The target is the bacterial divalent-cation tolerance protein CutA.

Target sequence: MSGEIIVLVTSANGDEASKIAEALVRERLAACVNIISDVESVYRWEGKVARDREMLLVIKTTADRYSELEQRIHKLHSYSTPEVVAIPIQQGSANYLTWLRESVER

Starting antibody, heavy-chain variable domain (HC) and light-chain variable domain (LC), each numbered sequentially from its own first residue: VH: DVQLQESGPGLVKPSQSLSLTCSVTGYSITSSYYLSWIRQFPGNKLEWMGYIDFDGDTKFNPSLKSRFSITRDTSKNQFFLKLNSVTTEDTATYYCTRQRVKTHYIEFWGQGTSVTVSS VL: DIQLTQTTSSLSASLGDRVTISCRASQDIADYLNWYQQKPDGTVKLLIYYADNLHSGVPSRFTASGSGRDYSLAISNLEQEDIATYFCQQHLSKPYTFGGGTKLEIK

The predicted pose of the binder on its target:
Amino acid sequence: MSGEIIVLVTSANGDEASKIAEALVRERLAACVNIISDVESVYRWEGKVARDREMLLVIKTTADRYSELEQRIHKLHSYSTPEVVAIPIQQGSANYLTWLRESVER
Amino acid sequence: DVQLQESGPGLVKPSQSLSLTCSVTGYSITSSYYLSWIRQFPGNKLEWMGYIDFDGDTKFNPSLKSRFSITRDTSKNQFFLKLNSVTTEDTATYYCTRQRVKTHYIEFWGQGTSVTVSS
Amino acid sequence: DIQLTQTTSSLSASLGDRVTISCRASQDIADYLNWYQQKPDGTVKLLIYYADNLHSGVPSRFTASGSGRDYSLAISNLEQEDIATYFCQQHLSKPYTFGGGTKLEIK
């Protein structure tokens, strides 16, 4: 049951985001990674409200690659507890989804 | 570009207080960073002295106990070291540093300022 | 406090050589180990974070490895600009501590 998913990851800066994106695509863990700059993040850190600017990676892959993808991100990421969350792609164009699946085949 | 620059007196007499300033450019010190002081003794030994966080809370190396404080002025984008009752053992090069709270490494170091404690 | 030991305090090598600098922790630090370079002018820069990740802008001739208590930094094809003192630093627990440094000289 491999479903297409989007995985959302935040990162510290553009160089880190590029390093992660390139590794995931090169290793066929992701078909595509969009990198969105200047994301303002507001979150709790040690009981306080923190604010900083981050990068957002929008990663397209399949559910059966998620575990390997997550492990690879944890290895490359500079955060001790990186944000790595997946959401299912409910619908998409058939040609695009076919390309997505083929791009992450082992 | 992020830059940190230390300033202050290079010579302090024993029993007096040492005060140093770190001026930060390129980023706001109210963003989610730990701003730290690290010193290097003669002979190369490095000592993490402590930090002030984005909310103004501090954490110090127990070895410095009540002698050490860090404060900040967010309007000038500066933070400060104060070390009381100095002895010749406090002779060192003092660095200010910046680390994002989520990371486990120091991203930026200042140039360092040499402080001698001598009569 | 976690102690870090760099048993080699000074190291001489020739241009083009490969050198390895060791760091041993007093306890398992779970890869929370960084490497910093201090140039002769006092400038300090991050090289490696989380045991073996190369920081942005650091030449690929720098590599690192290790786990548990034992870590190493390797420099291949030594260049004149690599003359520096290299420090390991643990980031597992406060107070954060550093190794004693390994000074690299080109003969």
């Amino acid at each position: 049951m491999s479903g297409e998913i989007i995985v959302l990851v935040t990162s510290a800066n553009g160089d880190e985001a590029s390093k992660i994106a390139e590794a995931l695509v090169r290793e066929r863990l992701a078909a595509c990674v969009n990198i969105i700059s200047d994301v303002e993040s507001v979150y709790r850190w040690e009981g306080k409200v923190a604010r900083d600017r981050e990068m957002l990676l929008v990663i397209k892959t399949t559910a059966d690659r998620y575990s390997e993808l997550e492990q690879r991100i944890h290895k490359l990421h500079s955060y001790s507890t990186p944000e790595v969350v997946a959401i299912p792609i409910q619908q998409g164009s058939a040609n695009y989804l076919t390309w997505l699946r083929e791009s992450v085949e082992r | 570009d992020v830059q940190l620059q230390e300033s202050g007196p290079g010579l302090v007499k024993p029993s007096q207080s040492l005060s140093l300033t770190c001026s930060v450019t390129g980023y706001s010190i109210t963003s989610s960073y730990y701003l730290s002081w690290i010193r290097q003794f003669p002979g190369n030994k490095l000592e993490w002295m402590g930090y002030i966080d984005f909310d103004g809370d501090t954490k110090f190396n127990p070895s410095l106990k009540s002698r050490f404080s860090i404060t900040r002025d967010t309007s000038k984008n500066q933070f400060f070291l104060k070390l009381n009752s100095v002895t010749t053992e406090d002779t060192a090069t003092y660095y200010c540093t910046r680390q994002r709270v989520k990371t486990h490494y120091i991203e930026f170091w200042g140039q360092g300022t040499s402080v001698t404690v001598s009569s | 406090d976690i102690q870090l030991t760099q048993t080699t305090s000074s190291l001489s090598a020739s241009l083009g050589d490969r050198v390895t600098i060791s760091c041993r922790a007093s306890q398992d630090i779970a890869d929370y180990l960084n490497w910093y370079q201090q140039k002769p002018d006092g400038t300090v820069k991050l090289l490696i974070y989380y045991a073996d990740n190369l920081h942005s802008g650091v030449p690929s001739r720098f590599t690192a490895s290790g786990s548990g208590r034992d870590y190493s930094l390797a420099i291949s094809n030594l260049e004149q600009e690599d003359i520096a003192t290299y420090f390991c630093q643990q980031h597992l627990s406060k107070p954060y501590t550093f190794g004693g440094g390994t000074k690299l000289e080109i003969k």

Every structure and every binding outcome described here is computed; nothing has been measured.

## Round 1: R100H and T103Q in HC

What happens when two residues of the third heavy-chain loop, CDR-H3, change together, R100 to histidine and T103 to glutamine? The double mutant is predicted to bind worse than the parent sequence, which at this point is the starting antibody, so neither replacement is kept. In the parent, the R100 side chain forms a salt bridge with target D52, hydrogen-bonds to the backbone of target A12 and R53, and lies against A12 and Y79. T103 rests on target S78 and Y79. The model cannot place either new side chain reliably, so their contacts are unknown. Histidine is smaller and often uncharged, which may make it a weaker partner for D52, but the pair cannot be separated here.

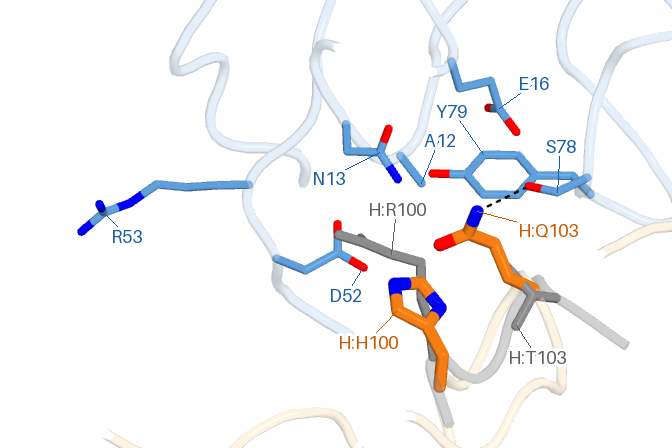
Close-up of HC R100H and T103Q, with the old side chains in gray, the new ones in orange and target residues including A12, D52, R53, S78 and Y79 in blue. Dashes in these pictures mark polar contacts in a single prediction; a bond that most other predictions lack is treated as absent in the text.

## Round 2: S31R and T103Q in HC

T103Q returns, now beside S31R in CDR-H1. How does this combination compare with the same parent? The modelled interface improves, and both replacements enter the parent sequence. S31 only grazes target R51, whereas R31 forms a salt bridge with target E40, despite sitting near the like charge of target R53. Q103 keeps T103's contacts with target S78 and Y79 and adds a hydrogen bond to S78. Nearby, HC H104 gives up a hydrogen bond to target S80 and gains a backbone-to-backbone one with S78. The new charge pair with E40 is a plausible source of the gain, though Q103 may share in it.

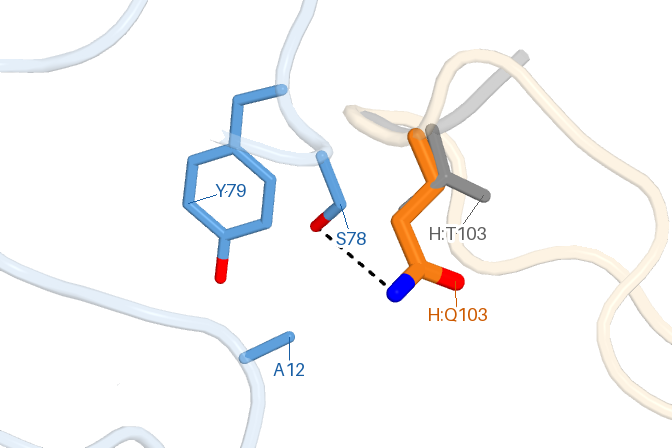
Close-up of HC T103Q beside target residues A12, S78 and Y79.

## Round 3: R31G and R100H in HC

Suppose the new R31 becomes glycine while R100 becomes histidine. What does the interface do without either arginine? It is predicted to bind far worse, and the parent sequence stands. Before the change, R31 pairs with target E40, and R100 pairs with target D52 while its side chain also hydrogen-bonds to the backbone of A12 and R53. Afterward, neither residue has a pose that can be trusted, so there are no new contacts to compare. Glycine has no side chain to offer E40, and losing positive charge opposite acidic residues could explain the drop, but the two replacements arrive together.

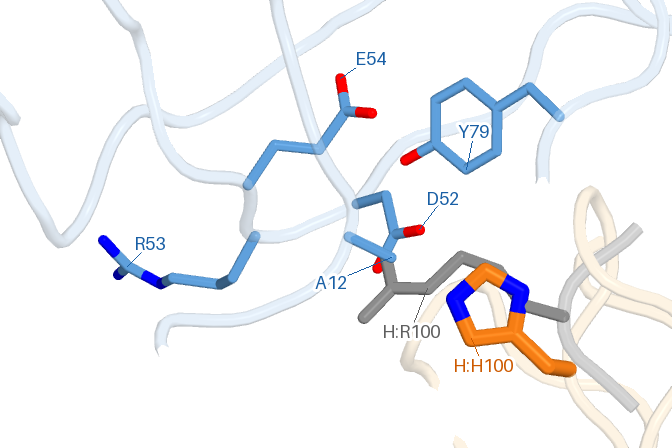
Close-up of HC R100H with target residues A12, D52, R53, E54 and Y79.

## Round 4: Y27V and D55A in HC

Y27 sits in CDR-H1 with no steady contact to the target; D55 sits in CDR-H2, against target K48. What follows if they become valine and alanine? The pair is predicted to bind better, and both replacements are carried forward. V27 is as remote from the target as Y27 was. A55 still rests on K48, without the acidic group. Elsewhere, HC D53 now lies near the like charge of target E46, and R100 no longer touches target Y79. These shifts don't account for a gain. At most, D55's charge may be expendable because HC D53 and D57 already form salt bridges with K48.

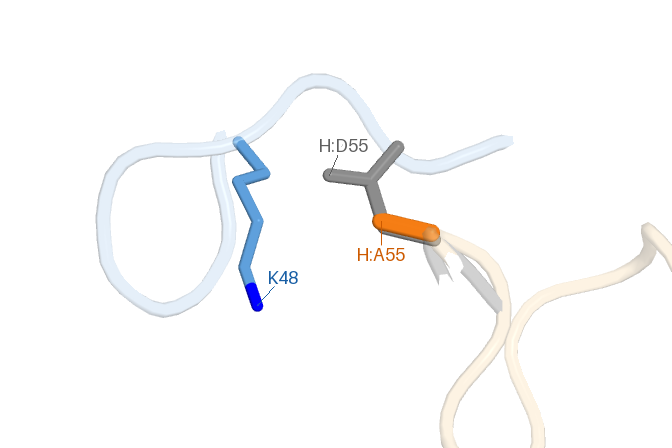
Close-up of HC D55A beside target K48.

## Round 5: R100H and Y105F in HC

Does R100H behave differently when its companion is Y105F, also in CDR-H3? The result is predicted to be about level with the parent sequence, so the parent is retained. This time the histidine can be placed: it hydrogen-bonds to target D52 and lies against D52 and Y79, replacing the arginine's salt bridge and its hydrogen bonds to the backbone of A12 and R53. F105 rests on target S78 just as Y105 does. HC H104 exchanges its backbone bond with S78 for a hydrogen bond to S80, while the LC Y50 side chain gains a hydrogen bond to the backbone of S78. Those gains may offset the weaker hold on D52.

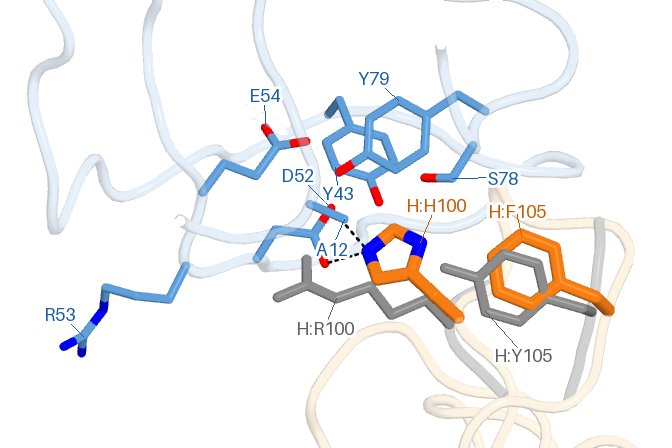
Close-up of HC R100H and Y105F with target residues including A12, D52, R53, S78 and Y79.

## Round 6: R100H and H104E in HC

Now R100H is joined by H104E, which puts an acid in the same loop. Where does that leave the interface? It deteriorates in the model, and both replacements are dropped. H100 again has a hydrogen bond to target D52 in place of the arginine's salt bridge. H104 starts with a backbone-to-backbone hydrogen bond with target S78 and contact with S80; E104 keeps only the contact with S80. HC S32 gains contact with D52. A likely reason is that the loop loses a positive charge and gains a negative one while still facing acidic D52, although neither replacement is tested alone.

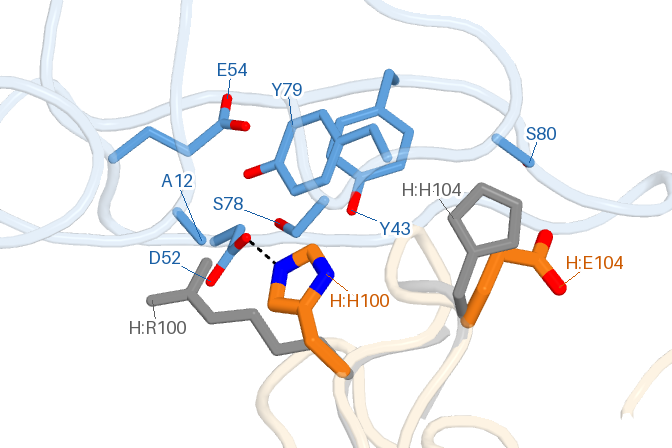
Close-up of HC R100H and H104E with target residues including D52, E54, S78, Y79 and S80.

## Round 7: F54L in HC, N53Q and S56V in LC

What if three contact residues change at once: F54 in CDR-H2, and N53 and S56 in CDR-L2? The triple mutant is predicted to bind worse, and the parent sequence is unchanged. F54 covers target W45, K48 and A50, while L54 reaches only A50. The N53 side chain hydrogen-bonds to the backbone of target K75; Q53 merely rests against that residue. S56 hydrogen-bonds to target D15, and V56 touches D15 and K19 without that bond. All three positions lose something, so the blame can't be assigned, but leucine's smaller, non-aromatic side chain may be one cause.

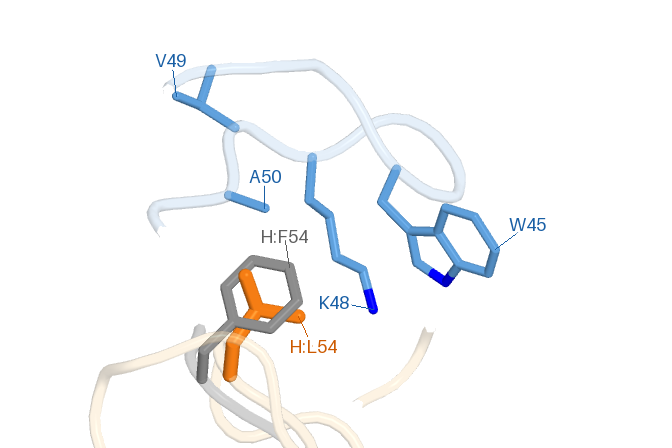
Close-up of HC F54L with target residues W45, K48, V49 and A50.

## Round 8: Y34G and Y51I in HC, Y49G in LC

How much do three tyrosines matter? Y34 in CDR-H1 and Y49 in the light-chain framework become glycine, and Y51 in CDR-H2 becomes isoleucine. The interface is predicted to deteriorate sharply, and all three replacements are rejected. Y34 hydrogen-bonds to target W45 and E46. The Y49 side chain hydrogen-bonds to the backbone of target L76 and lies on S78. Y51 has only a marginal contact with E46. None of the new residues keeps a steady contact, and HC F54 and A55 also lose their hold on W45 and K48 respectively. Glycine has no side chain with which to replace a tyrosine, which fits the size of the loss.

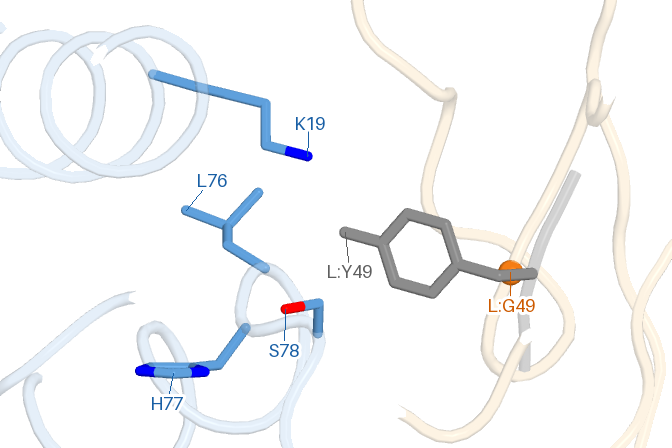
Close-up of LC Y49G with target residues K19, L76, H77 and S78.

## Round 9: Y105F in HC and L92Y in LC

Y105F comes back, paired with L92Y in CDR-L3, a position with no steady target contact. What does this pair do? It is predicted to bind better, and both replacements join the parent sequence. F105 rests on target S78 as the tyrosine did, and Y92 stays as far from steady contact as L92. LC Y50 gains contact with S78, but HC H104 loses its backbone bond with S78, and LC N53 loses its hydrogen bond to the backbone of K75. On balance, the contacts don't explain the improvement. It can only be said that Y105 made no hydrogen bond to the target, so its hydroxyl may be easy to spare.

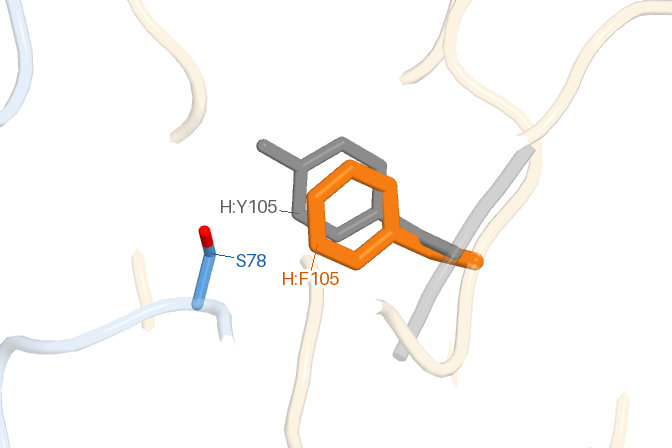
Close-up of HC Y105F beside target S78.

## Round 10: R100H and H104E in HC

The parent has changed since this pair was tried. Does the new background alter the answer? It doesn't: the modelled interface is again worse, and the parent sequence is kept. R100's salt bridge with target D52 once more gives way to a hydrogen bond from H100, which also touches Y79. H104 only grazes target S80 in this parent, and E104 makes firmer contact there. HC F54 even picks up contact with target V49. More contacts therefore accompany a poorer prediction, which suggests that the lost charge pairing with D52 may outweigh them.

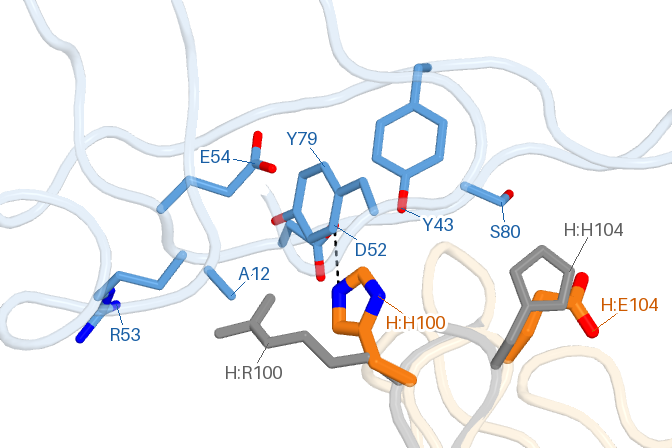
Close-up of HC R100H and H104E with target residues including A12, D52, R53, Y79 and S80.

## Round 11: D57Y in HC and L54W in LC

D57 in CDR-H2 forms a salt bridge with target K48, and L54 in CDR-L2 just reaches target K19. What if both become large aromatics? Predicted binding is essentially unchanged, so the replacements are not adopted. Y57 lies against K48 but no longer pairs with its charge. W54 touches K19 as lightly as leucine did, while LC Y49 gains a hydrogen bond to K19. The loss of one acid may be tolerable because HC D53 still pairs with K48.

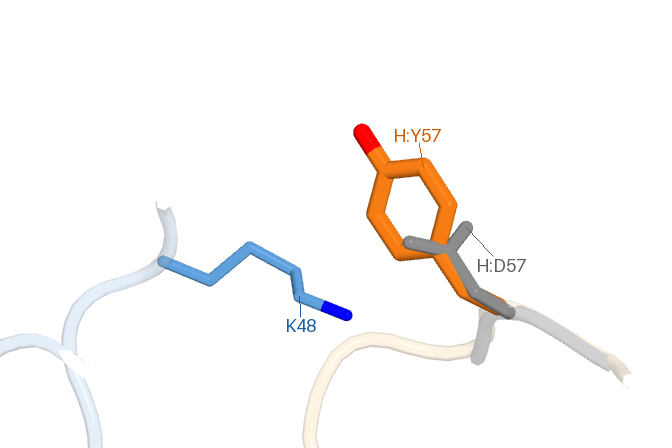
Close-up of HC D57Y beside target K48.

## Round 12: R31G and F105Y in HC

Here R31 becomes glycine again, and F105 reverts to tyrosine. How does the interface respond? It is predicted to bind worse, and the parent sequence holds. R31's salt bridge with target E40 disappears, leaving G31 with a slight touch on R51. Y105 sits on target S78 much as F105 does. HC R100 gains contact with Y79 and H104 regains its backbone bond with S78, while LC Y50 loses its contact there. The likeliest reason is that E40 no longer has a charged partner, though the reversion at 105 could contribute.

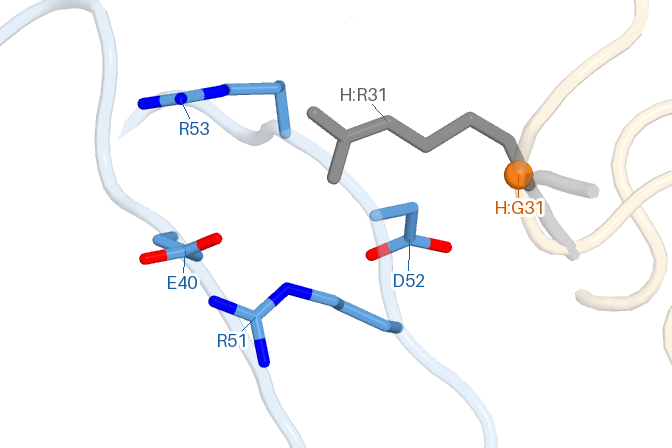
Close-up of HC R31G with target residues E40, R51, D52 and R53.

## Round 13: Y49F and S56V in LC

Two light-chain residues each lose a hydroxyl: framework Y49 becomes phenylalanine, and S56 in CDR-L2 becomes valine. Does the target side notice? Hardly: the prediction is about the same, and the parent is retained. Y49 touches only target S78 in this parent, and F49 does likewise. S56 hydrogen-bonds to target D15, whereas V56 only lies against it. That single hydrogen bond may contribute little here, unless the change at 49 masks its loss.

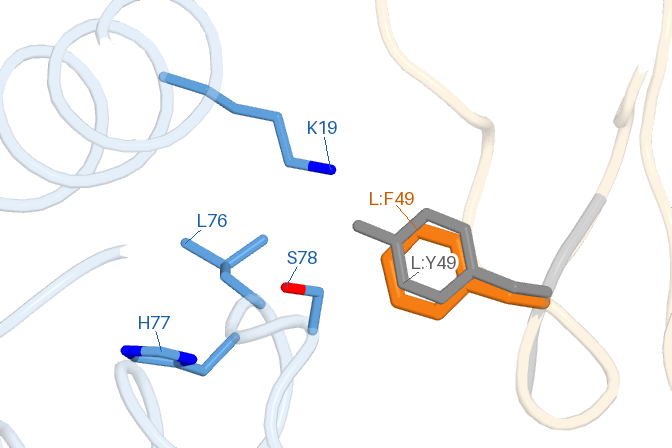
Close-up of LC Y49F with target residues K19, L76, H77 and S78.

## Round 14: F105W in HC and D52E in LC

What do two conservative-looking replacements do, F105 to a larger aromatic in CDR-H3 and D52 to a longer acid in CDR-L2? The pair is predicted to bind far worse, and neither is kept. Yet W105 still rests on target S78, and E52 still forms D52's salt bridge with target K75. The only listed loss is LC Y50's contact with S78, too little to explain so large a drop. Tryptophan's bulk may be hard to accommodate, but that is a guess, and the longer acid is equally open to suspicion.

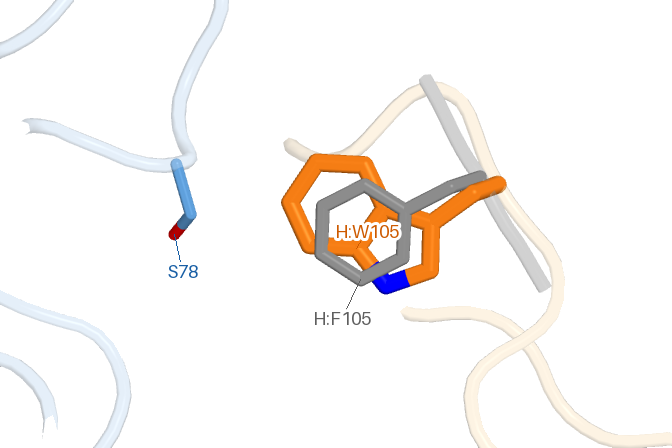
Close-up of HC F105W beside target S78.

## Round 15: S32T and F54L in HC

S32 in CDR-H1 becomes threonine while F54 in CDR-H2 becomes leucine. Where does this take the interface? It deteriorates in the model, and the parent sequence remains. The S32 side chain hydrogen-bonds to target Y43, D52 and the backbone of R51; T32 keeps only the last of these, along with the backbone-to-backbone bond to R51, and touches A50. L54 again contacts A50 alone, giving up W45 and K48. HC Y34 and K102 also lose contacts with W45. Leucine's smaller surface may again be part of the reason, with T32 a possible contributor.

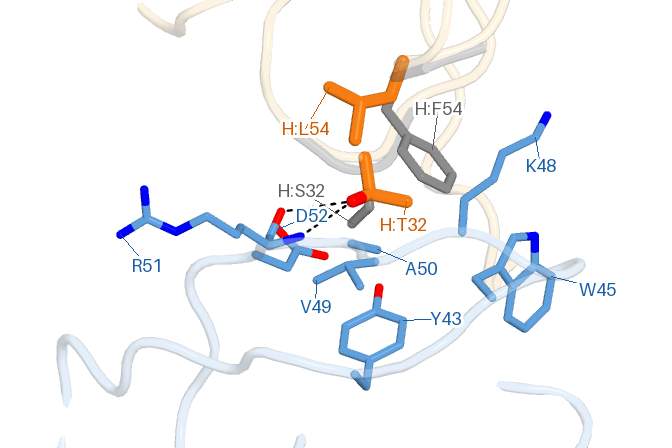
Close-up of HC S32T and F54L with target residues including Y43, W45, K48, A50, R51 and D52.

## Round 16: S32A and L35W in HC, I29V in LC

What if S32 loses its hydroxyl altogether, while two residues without steady target contact also change, L35 in CDR-H1 and I29 in CDR-L1? The trio is predicted to bind better, and all three replacements enter the parent sequence. A32 keeps the backbone-to-backbone bond with target R51 and lies against D52, but S32's side-chain hydrogen bonds are gone. W35 and V29 still don't reach the target. HC D57 gains contact with K48, and R100 with Y79. These modest gains don't clearly explain the result; W35 and V29 could act only indirectly, perhaps through the antibody's own packing.

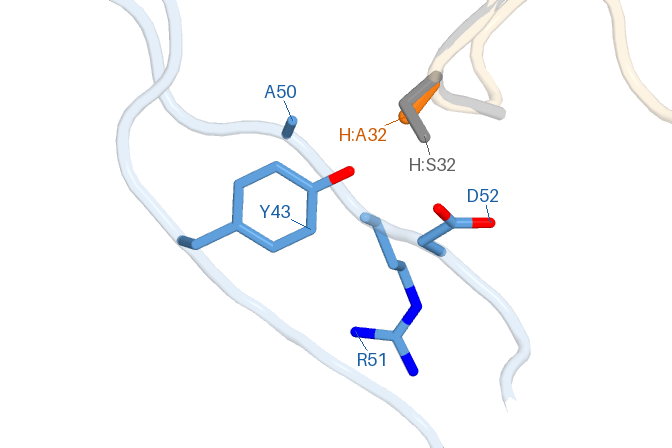
Close-up of HC S32A with target residues Y43, A50, R51 and D52.

## Round 17: F54I and V101A in HC

Can a branched aliphatic stand in for F54 while V101 in CDR-H3 shrinks to alanine? The modelled interface becomes far worse, and both replacements are discarded. I54 reaches target A50 but not W45 or K48, the other two residues F54 covers. A101 still touches W45 and adds a hydrogen bond from its own backbone. LC S56 loses contact with target D15. As the contacts at 101 largely survive, the smaller, non-aromatic residue at 54 is the more visible weakness, though V101A is not cleared.

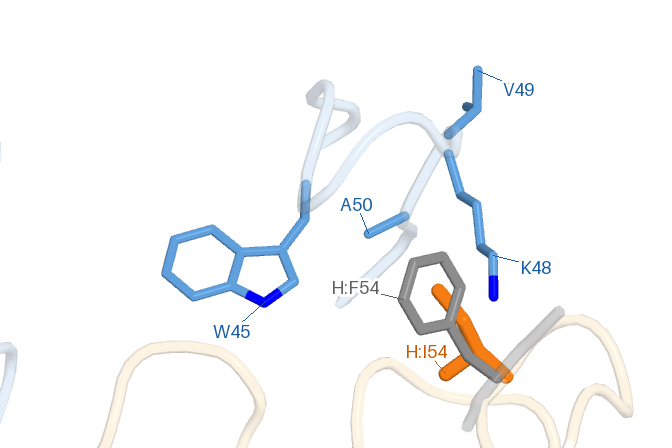
Close-up of HC F54I with target residues W45, K48, V49 and A50.

## Round 18: R31Y in HC and Y49L in LC

Could an uncharged aromatic do R31's work, with leucine replacing Y49 in the light-chain framework? Predicted binding stays about level, so the parent sequence is kept. R31 has a salt bridge with target E40 but sits near the like charges of R51 and R53. Y31 hydrogen-bonds to E40 and spreads over E40, R51, D52 and R53. L49 rests on target S78 as Y49 does, while LC S56 loses its contacts with D15. Tyrosine's broader contact may compensate for the missing charge.

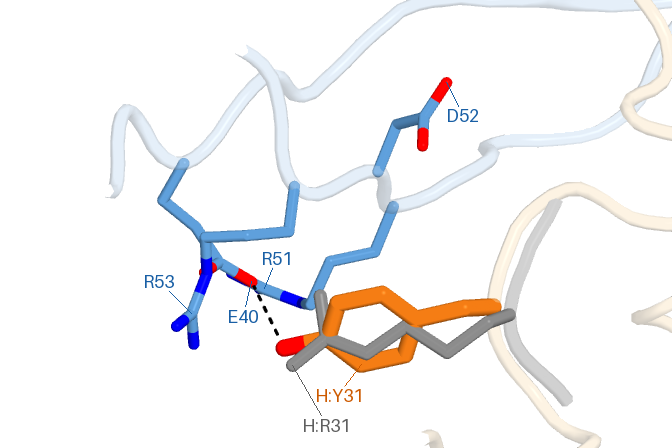
Close-up of HC R31Y with target residues E40, R51, D52 and R53.

## The best design

The overall best is the parent sequence set by S32A, L35W and I29V. It also carries Y27V, S31R, D55A, T103Q and Y105F in HC and L92Y in LC, and it is predicted to bind far better than the starting antibody.

Final sequence: VH: DVQLQESGPGLVKPSQSLSLTCSVTGVSITRAYYWSWIRQFPGNKLEWMGYIDFAGDTKFNPSLKSRFSITRDTSKNQFFLKLNSVTTEDTATYYCTRQRVKQHFIEFWGQGTSVTVSS VL: DIQLTQTTSSLSASLGDRVTISCRASQDVADYLNWYQQKPDGTVKLLIYYADNLHSGVPSRFTASGSGRDYSLAISNLEQEDIATYFCQQHYSKPYTFGGGTKLEIK

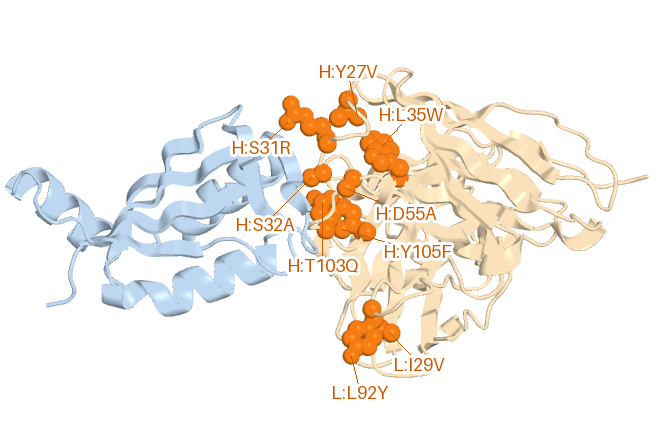
The whole final complex, with the target in pale blue, the antibody in pale orange and the side chains that differ from the start as orange spheres.

## What this target wants from a binder

The predictions favor positive charge facing the target's acids. HC R100 opposite D52 is the clearest case: histidine there never improves the outcome and usually worsens it, though always in company. At HC 31, arginine opposite E40 looks useful, tyrosine appears to hold level, and glycine is best avoided. HC K102, which pairs with target E54, is never varied, so its importance is only inferred.

Target K48 wants negative charge, but apparently not from every nearby residue. Designs without D55 or D57 hold up, while D53, still paired with K48, goes untested. HC 54 favors a broad aromatic across W45, K48 and A50; each design with leucine or isoleucine there fares worse, though never as a lone change.

Near S78, phenylalanine suits HC 105, whereas tryptophan is a risk that remains tangled with LC D52E. Q103 sits well in the same area. HC Y34 merits keeping, since its loss belongs to a severe failure shared with two other tyrosines. LC 49 seems to accept phenylalanine or leucine, but glycine belongs to that same failure. At HC 32, alanine appears in a better design and threonine in a worse one, so side-chain hydrogen bonds there don't seem essential.

Finally, contacts alone are an incomplete guide: some predicted gains come with replacements that never touch the target.